Researcher: What surface of the target does the binder cover?

Modeller: A mostly helical patch, mixing aromatic, aliphatic and charged side chains, on a DUF3263 domain-containing protein from an unclassified Rhodococcus. The structures and changes in binding described here are all predicted, not measured.

Researcher: The target sequence is: MRTTPHSRETFDLVNFAAKWHPYGGASAEEIMVTFGLTPELYELRLGHALDFYRSEQLHLSQELHRNMRSFCWKRVERRERGCTRTATP

The starting binder, a nanobody, is: QVQLQESGGGLVQPGGSLRLSCAASGSISSLDTVGWYRQAPGKQREPVAISLTGGTTEYAEPVKGRFTISRDNAQNKVYLQMNSLKPEDTAVYYCWLIISSRSSESWGQGTQVTVSS

Predicted starting complex, target first:
């Protein structure tokens, strides 16, 4: 049965992330070639998907799911901190 | 910068309904993924509902069948219709939006929902 494009896209993002997780995550170039996304947008979409779906829905072990989620949100937080950590009044 | 303003929270009796709204302002050309999280006292923030760019929606198990997320991309607004409310739904509800043109996201400050007799 054909799924909606966005359901398939979510699964593709998670699969891709799982593939590259042992190597420290995918490069910006690999993300752009595969999805046409900036790393920032990719990680935001990925982080919320990892929050919303259970491990069995994503075909991940519980440990891998937890590690990927932690890794993803740490990168998002670091990036936001870097962008917003300039001197403020 | 994009700012989010939630509204529609309040006190309601069990079985009642509330409609939360989230309005985005600032330099926005498009929305991507949007959603709602909630945080009850003494608990970690948890996902509630998500609306993907293509219109697919997903819900956390405790709210399936009772809550409905919707969006108005032209007005940059997100809604959460909450029906059949239970005391367990008491929490601060936060909207969030991914802003694709900025490759960033924004979070609201939260709106309190209290379900009590």
């Amino acid at each position: 049965m054909r799924t909606t494009p966005h359901s398939r896209e979510t699964f593709d993002l998670v699969n891709f992330a799982a593939k590259w997780h042992p190597y420290g995550g995918a490069s910006a170039e690999e993300i752009m070639v595969t999805f046409g996304l900036t790393p920032e947008l990719y990680e935001l979409r990925l982080g919320h998907a990892l929050d919303f779906y259970r491990s069995e829905q994503l075909h991940l072990s519980q440990e891998l799911h937890r590690n990927m989620r932690s890794f993803c949100w740490k990168r998002v937080e670091r990036r936001e901190r870097g962008c917003t950590r300039t001197a403020t009044p | 910068q994009v700012q989010l303003q939630e509204s529609g929270g309040g006190l309601v009796q069990p079985g009642g309904s509330l409609r939360l709204s989230c309005a985005a302002s600032g330099s926005i050309s498009s929305l991507d993924t949007v959603g709602w999280y909630r945080q009850a006292p003494g608990k970690q923030r948890e996902p509630v509902a998500i609306s993907l760019t293509g219109g697919t929606t997903e819900y956390a198990e405790p709210v399936k069948g009772r809550f409905t997320i919707s969006r108005d991309n032209a007005q940059n607004k997100v809604y959460l219709q909450m029906n059949s409310l239970k005391p367990e739904d008491t929490a601060v509800y936060y909207c969030w939006l991914i802003i694709s043109s900025r490759s960033s996201e924004s979070w609201g400050q939260g709106t309190q929902v209290t379900v009590s007799s």

Numbering runs sequentially along each chain, not by an antibody scheme. Each round modifies the best design so far, beginning with Thr53Ser in the binder's CDR2 loop. How does it fare?

Modeller: It is predicted to bind about as well as the start. Thr53 only grazes the target's His6 and Arg45, and serine, a methyl group smaller, makes no lasting contact. The starting design stays.

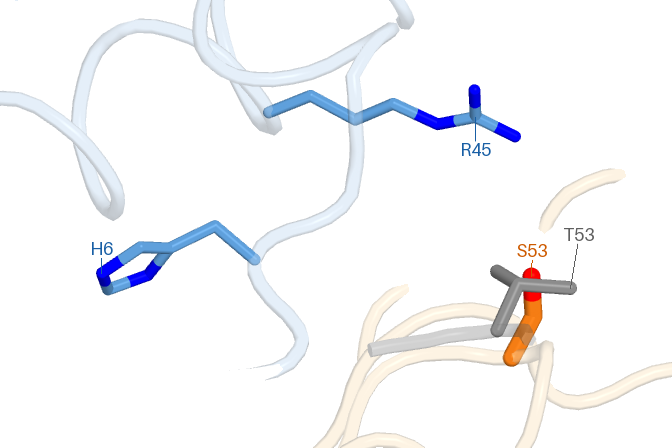
Thr53Ser, with the old side chain in gray, the new one in orange, and target residues His6 and Arg45 in blue. Dashes in these pictures mark polar contacts in a single prediction; only those that persist from model to model count as bonds in the text.

Researcher: What about Asp32Ser, in CDR1?

Modeller: That is expected to hurt badly. Asp32 lies against the target's Arg45 and forms a salt bridge with it, which neutral serine cannot do. Losing that charge pair may be why the variant has no reliable placement on the target. Asp32 is kept.

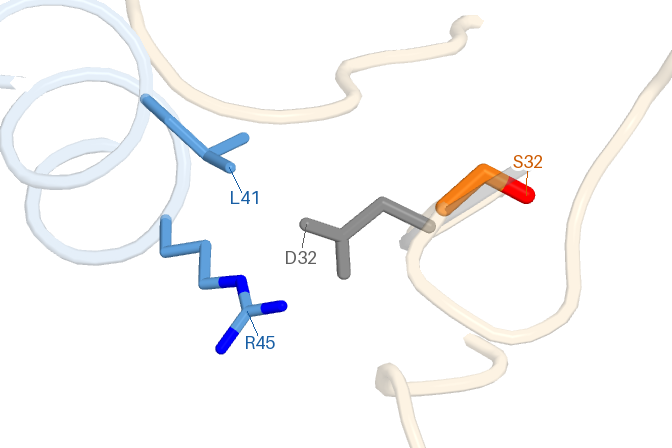
Asp32Ser, with target residues Leu41 and Arg45.

Researcher: And Ile50Trp, in CDR2?

Modeller: It is predicted to bind better and becomes the best design so far. Isoleucine reaches only the target's Phe52, whereas tryptophan also meets Thr10, His48, Ala49 and Tyr53. Its broad ring probably covers a partly aromatic surface that isoleucine leaves open. Elsewhere, the binder's Ser103 gains contact with target Leu41.

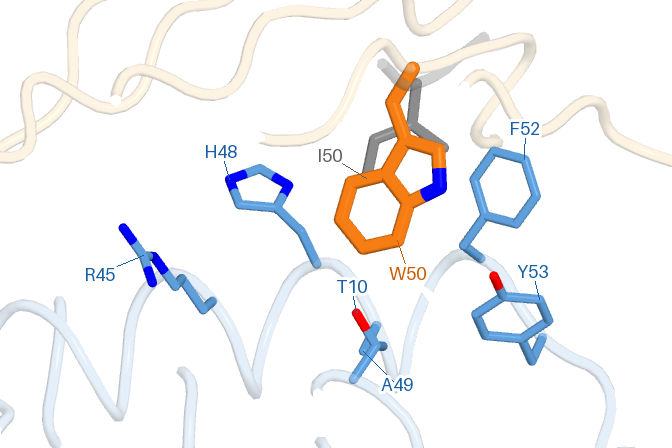
Ile50Trp, with target residues Thr10, His48, Ala49, Phe52 and Tyr53.

Researcher: What does Tyr59Arg/Glu105Gln do, spanning CDR2 and CDR3?

Modeller: The pair is superior by the score, and both substitutions are carried forward. Glu105 sits near the target's Glu80, a like charge. Neutral glutamine rests against Glu80 and hydrogen bonds to it, while keeping the contact with target Leu44 and the hydrogen bond to His48. Binder position 59 only brushes Phe52 either way, and Trp50 loses touch with target Thr10. Relief of charge repulsion is a plausible cause, but the round doesn't separate the two substitutions.

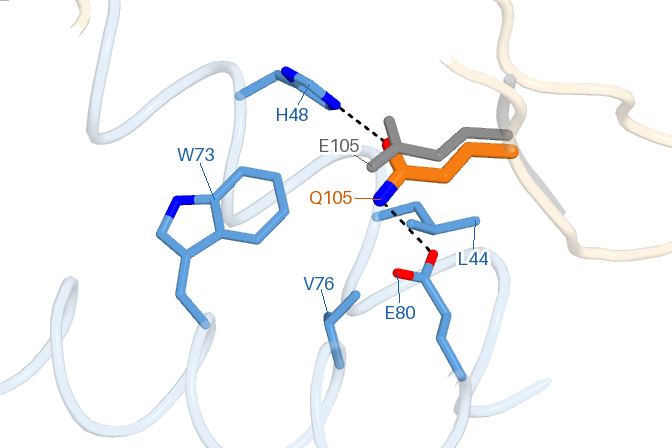
Glu105Gln, with target residues Leu44, His48 and Glu80.

Researcher: How about Leu52Gly/Thr53Gln/Glu58Gln in CDR2, together with Ser103Thr in CDR3?

Modeller: That is a far poorer predicted binder, and it is dropped. Gly52 gives up leucine's faint contacts, position 53 loses a backbone hydrogen bond it now has to target His6, and position 103 loses its hydrogen bond to target Thr38. Gln58 still lies against Phe52. The binder's Trp50 and Ile98 also lose some packing, although Asp32 recovers its salt bridge, which has lapsed in the best design so far. No single substitution can be blamed.

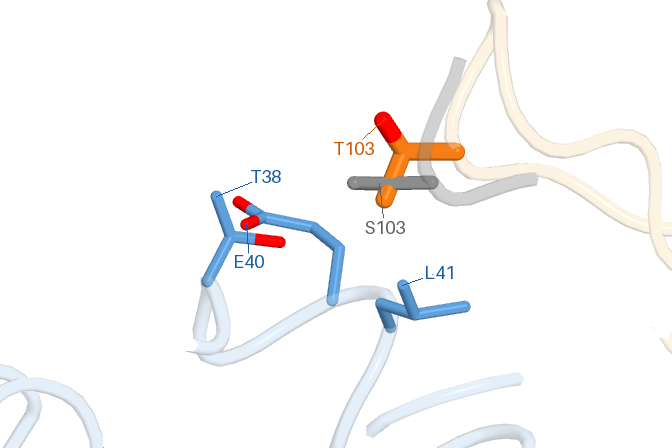
Ser103Thr, with target residues Thr38, Glu40 and Leu41.

Researcher: And Leu52Val/Arg59Lys/Ser100Ala/Ser103Thr, in the same two loops?

Modeller: It is predicted to bind much worse, so none is kept. Alanine lacks the hydroxyl with which Ser100 bonds to target Arg45, and Thr103 again misses the bond to Thr38. The binder's Ile98 also leaves Arg45. Val52 sits closer to target His6, Lys59 changes little, and the Asp32 salt bridge returns, but the losses in CDR3 may outweigh any gain.

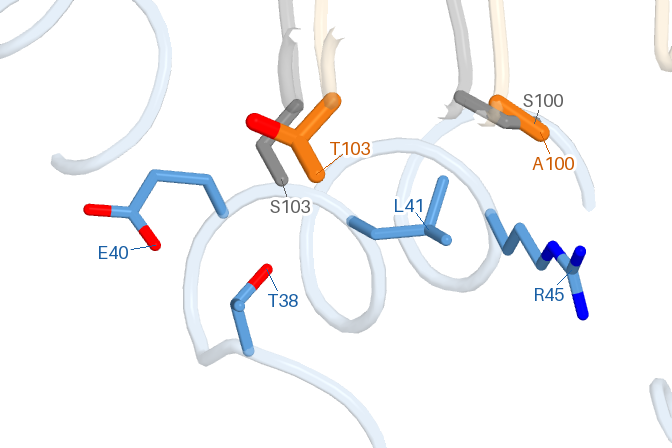
Ser100Ala/Ser103Thr, with target residues Thr38, Glu40, Leu41 and Arg45.

Researcher: What happens with Thr33Ser, in CDR1?

Modeller: It is level by the score and isn't adopted. Neither side chain holds a contact with the target here, so the methyl group seems to matter little.

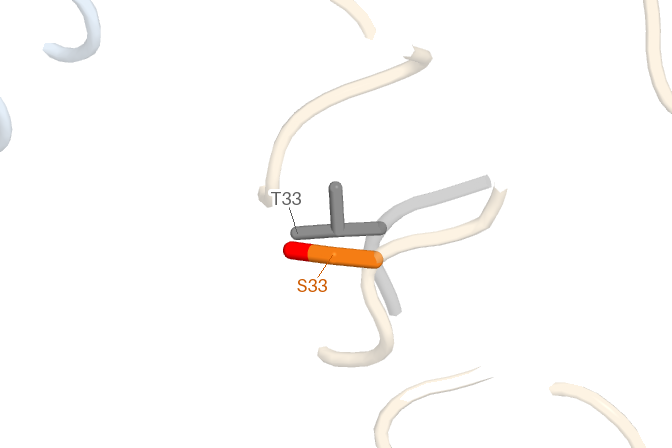
Thr33Ser, with no target residue near enough to draw.

Researcher: And Glu58Trp, in CDR2?

Modeller: It is expected to hurt severely. Glu58 rests against the target's Phe52, but with tryptophan no dependable complex emerges. The double ring may be too bulky for that spot. Glu58 stays.

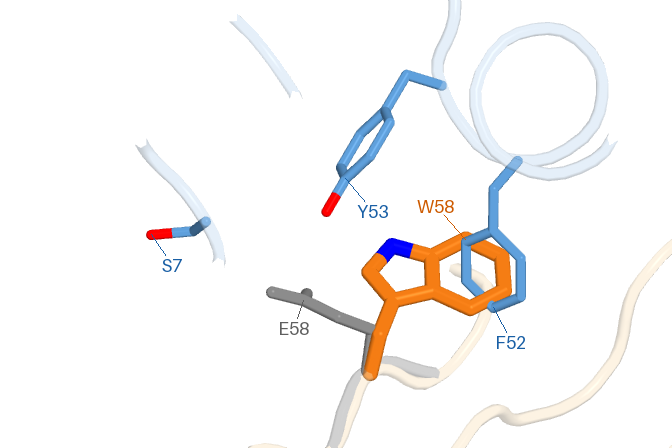
Glu58Trp, with target residues Ser7, Phe52 and Tyr53.

Researcher: What of Ile99Asn, in CDR3?

Modeller: Predicted binding is about the same, so isoleucine stays. Neither residue steadily engages the target, which may be why a polar side chain can replace a hydrophobic one. The binder's Trp50 regains contact with target Tyr53, without evident benefit.

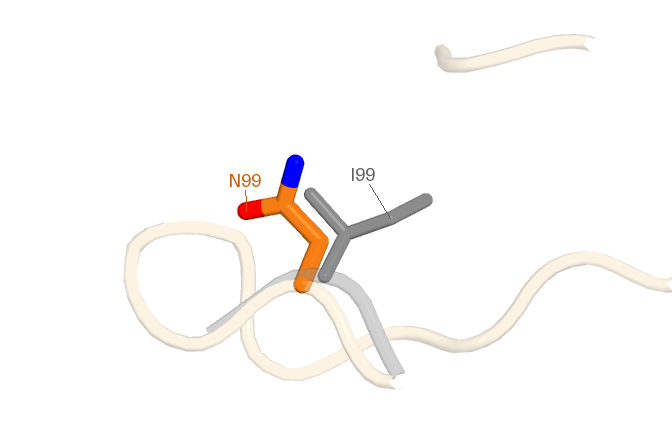
Ile99Asn, with no target residue close enough to show.

Researcher: How does Thr56Val, in CDR2, compare?

Modeller: It is expected neither to help nor to hurt. Exchanging a hydroxyl for a methyl turns a glancing contact with target His6 into proper packing, and Trp50 again picks up target Tyr53. These contacts bring no clear advantage, and Thr56 stays.

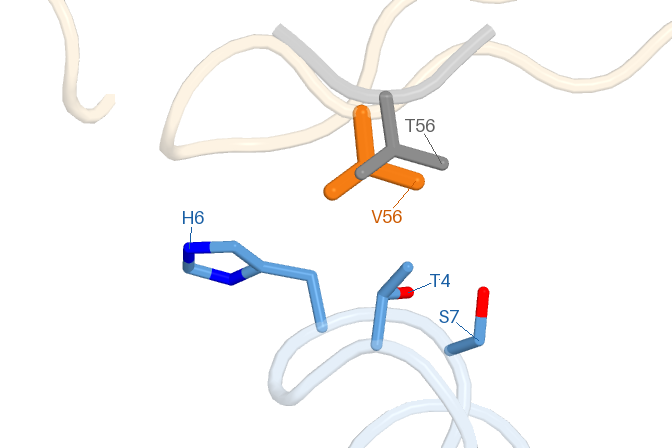
Thr56Val, with target residues Thr4, His6 and Ser7.

Researcher: And Thr56Tyr/Trp96His/Ile98Gly/Ser104Ile, mostly in CDR3?

Modeller: That set is far inferior by the score and is discarded. In the best design so far, Trp96 lies against target His48, and Ile98 spans Leu44, Arg45 and His48, while binder positions 56 and 104 make only slight contact. The variant can't be placed with confidence. Shrinking two hydrophobic side chains over the central helix is a likely cause, though neither change is isolated.

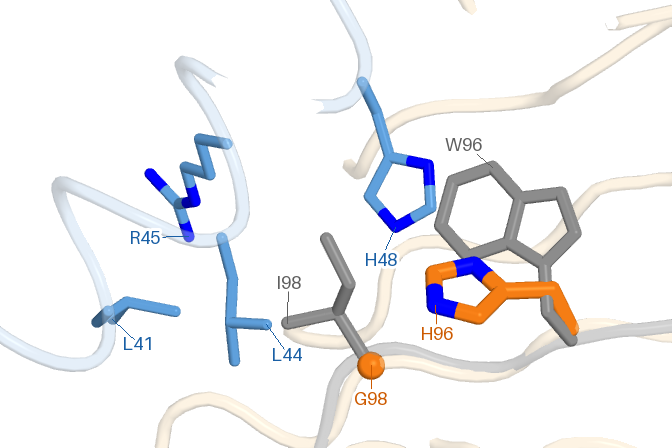
Trp96His/Ile98Gly, with target residues Leu41, Leu44, Arg45 and His48.

Researcher: What about Thr56Gln/Gln105Tyr?

Modeller: It is predicted to bind far worse and is set aside. Gln56 meets target His6 and Ser7, and Tyr105 lies against Leu44, Trp73, Val76 and Glu80, but Gln105's hydrogen bonds to His48 and Glu80 are gone. The binder shifts, gaining contacts through Asp32, Thr33 and Trp50, while its framework Tyr37 loses its hold on target His48 and its packing against Asp51. The new contacts apparently don't make up for the disruption around His48.

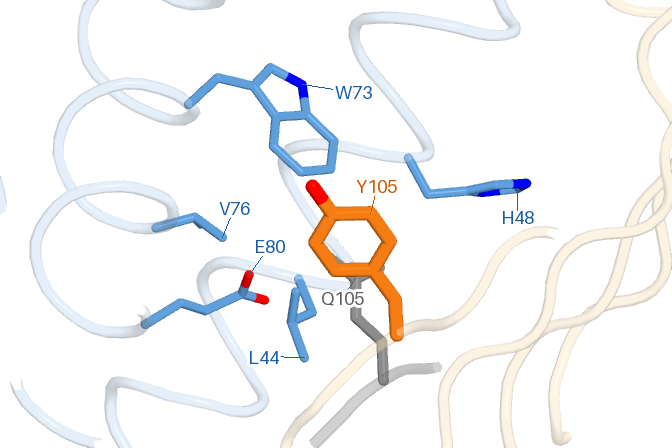
Gln105Tyr, with target residues Leu44, His48, Trp73, Val76 and Glu80.

Researcher: And Thr33Ser/Thr53Ser/Glu58Leu/Ile99Asn, across all three loops?

Modeller: This is a better predicted binder, and all four enter the best design so far. Ser33 and Ser53 both hydrogen bond to target Glu9, with Ser53 using its backbone too, in place of the earlier bond to His6. Leu58 keeps target Phe52 and adds His6, plausibly a good setting for an aliphatic side chain. Asn99 has no stable contact.

Elsewhere, the binder's Leu31 gains a backbone hydrogen bond to Arg45, and Trp50 and Leu52 settle against target Thr10 and His6 respectively, while Gln105 loses its packing with Glu80. Three of these substitutions are neutral alone, which points toward Glu58Leu, but it isn't isolated and the combination may be what counts.

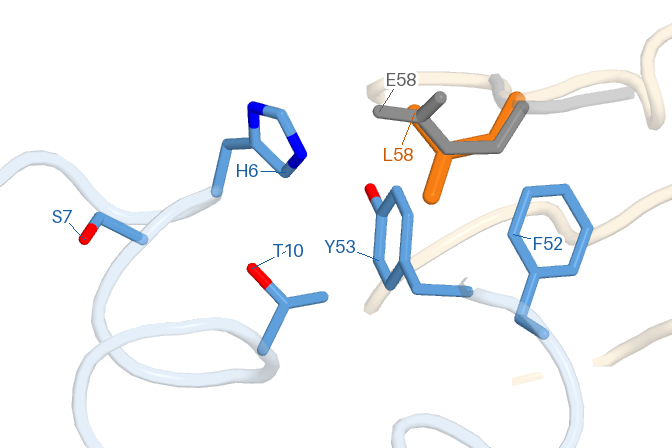
Glu58Leu, with target residues His6, Thr10, Phe52 and Tyr53.

Researcher: What does Leu58Tyr do from there?

Modeller: It is expected to hurt greatly. Leucine fits against target His6 and Phe52, whereas tyrosine leaves the binding arrangement uncertain. As with tryptophan earlier, a large rigid ring may not fit. Leu58 stays.

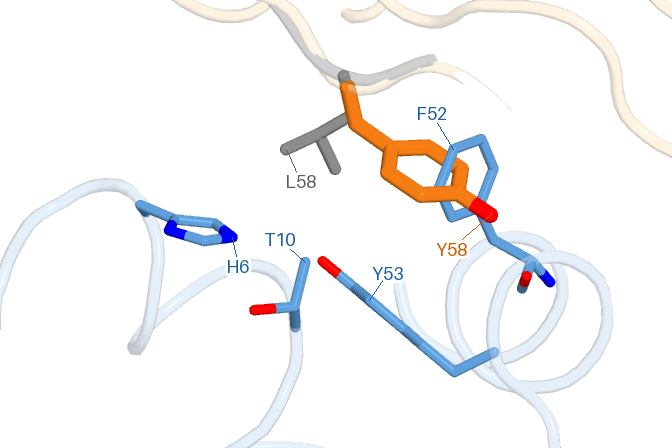
Leu58Tyr, with target residues His6, Thr10, Phe52 and Tyr53.

Researcher: And Trp96Asn/Ser104Gly, both in CDR3?

Modeller: The pair is much inferior by the score and isn't kept. No trustworthy complex is predicted. Asparagine cannot offer target His48 the broad ring of Trp96, which seems the likelier loss because Ser104 only skims target Leu44. Glycine could also loosen the loop, however.

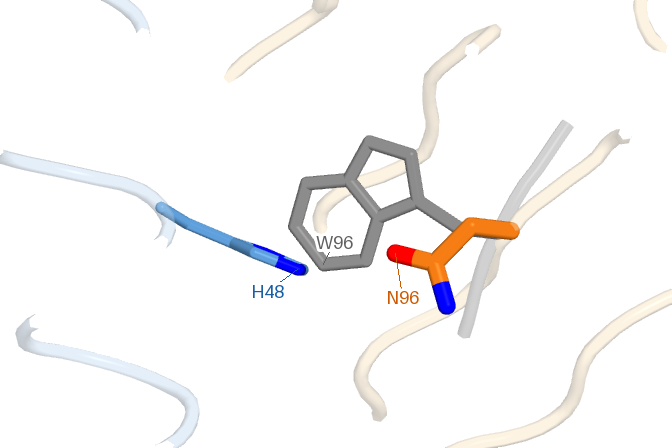
Trp96Asn, with target residue His48.

Researcher: How about Arg59Tyr/Gln105Ala?

Modeller: It makes a far poorer predicted binder, with no settled position on the target, and is dropped. Tyr59 restores the starting residue at a site of marginal contact. Suspicion therefore falls on Ala105, which cannot reproduce glutamine's hydrogen bond to target His48 and offers less surface to Leu44.

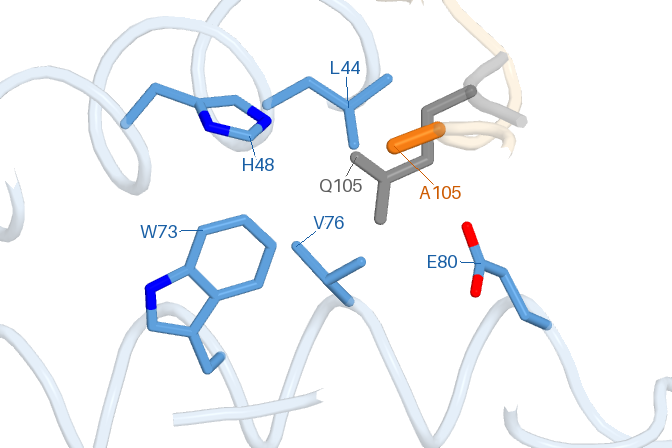
Gln105Ala, with target residues Leu44, His48 and Glu80.

Researcher: What happens with Leu58Trp?

Modeller: It is predicted to bind much worse, so leucine remains. Its packing against target His6 and Phe52 gives way to a complex too uncertain to interpret. This agrees with the other aromatic substitutions at position 58 and suggests limited room.

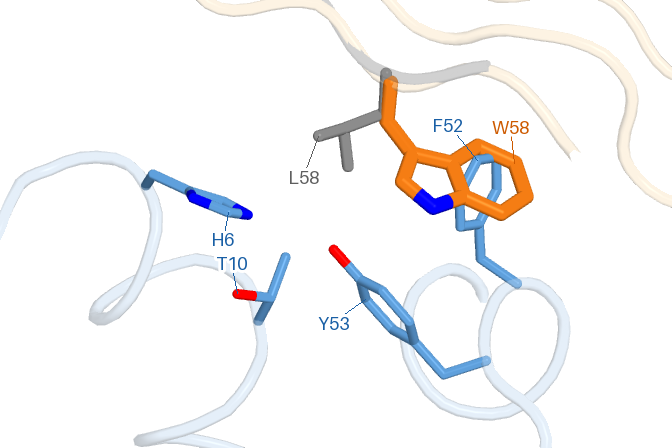
Leu58Trp, with target residues His6, Thr10, Phe52 and Tyr53.

Researcher: And Leu31Arg/Leu58Thr/Ile98Gln/Gln105Met, across the three loops?

Modeller: Together they are expected to hurt heavily, and none is adopted. With no reliable structure for the variant, only the old contacts offer clues. Arg31 would bring positive charge near target Arg45, Thr58 and Gln98 put polar groups where hydrophobic ones pack, and Met105 lacks the amide that bonds to target His48. Any of these could contribute.

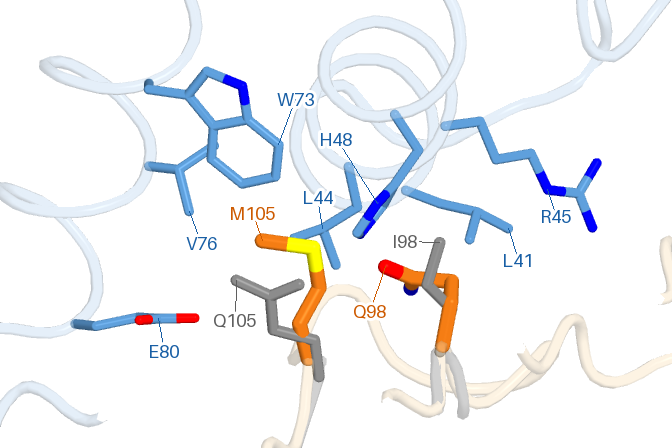
Ile98Gln/Gln105Met, with target residues Leu44, Arg45, His48 and Glu80.

Researcher: What about Ser33Lys, in CDR1?

Modeller: By the score it is far inferior, and serine stays. Ser33 hydrogen bonds to target Glu9. Lysine might seem a natural partner for that acid, yet the variant finds no convincing placement. It may be too long, or be repelled by the target's nearby Arg45.

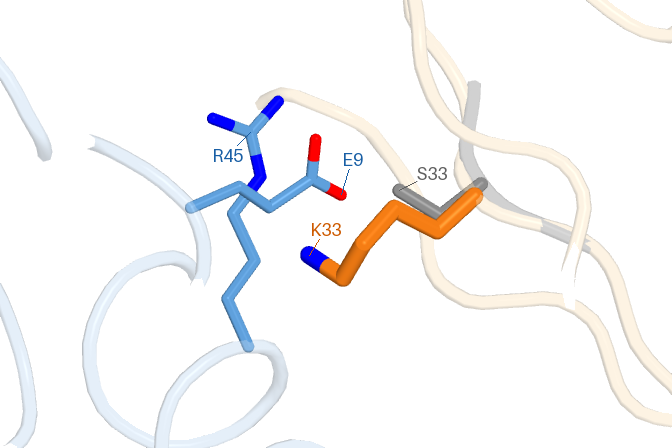
Ser33Lys, with target residues Glu9 and Arg45.

Researcher: Which design is best overall?

Modeller: The one carrying Thr33Ser/Ile50Trp/Thr53Ser/Glu58Leu/Tyr59Arg/Ile99Asn/Glu105Gln. It is predicted to bind far better than the start, with a confidently modelled interface.

Its sequence is: QVQLQESGGGLVQPGGSLRLSCAASGSISSLDSVGWYRQAPGKQREPVAWSLSGGTTLRAEPVKGRFTISRDNAQNKVYLQMNSLKPEDTAVYYCWLINSSRSSQSWGQGTQVTVSS

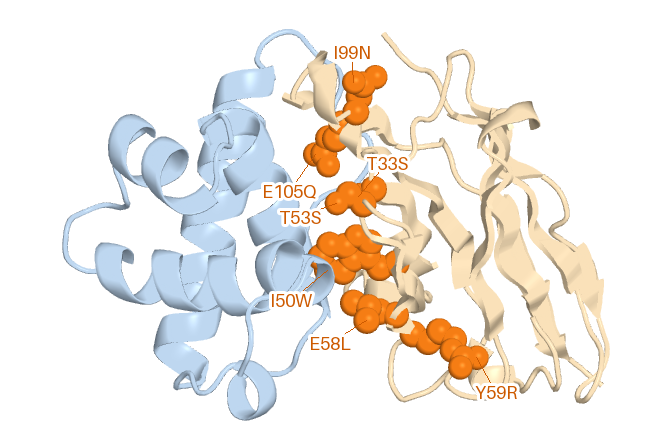
The whole final complex, with the target in pale blue, the binder in pale orange, and side chains that differ from the start as orange spheres.

Researcher: So what does this target want from a binder?

Modeller: The predictions favor surrounding the target's His48 and covering the helix from Leu44 to Phe52. On the binder, that means a large aromatic at position 50, the only substitution expected to help on its own, alongside packing from Pro47, Trp96, Ile98 and Trp107. Tyr37 and a neutral amide at 105 supply hydrogen bonds to His48.

Around that core, they favor a medium-sized aliphatic residue at 58 and small hydroxyl side chains: Ser33 and Ser53 for target Glu9, Ser100 for Arg45, and Ser103 for Thr38. Much of that evidence comes from combined substitutions. The binder's Asp32 is worth keeping, though its salt bridge is absent from the final model, while positions 56 and 99 tolerate some change.

They disfavor large aromatics at 58, lysine at 33, and combinations that shrink Trp96, remove the hydrophobic side chain at 98, or give up the hydrogen bonds from 100, 103 or 105.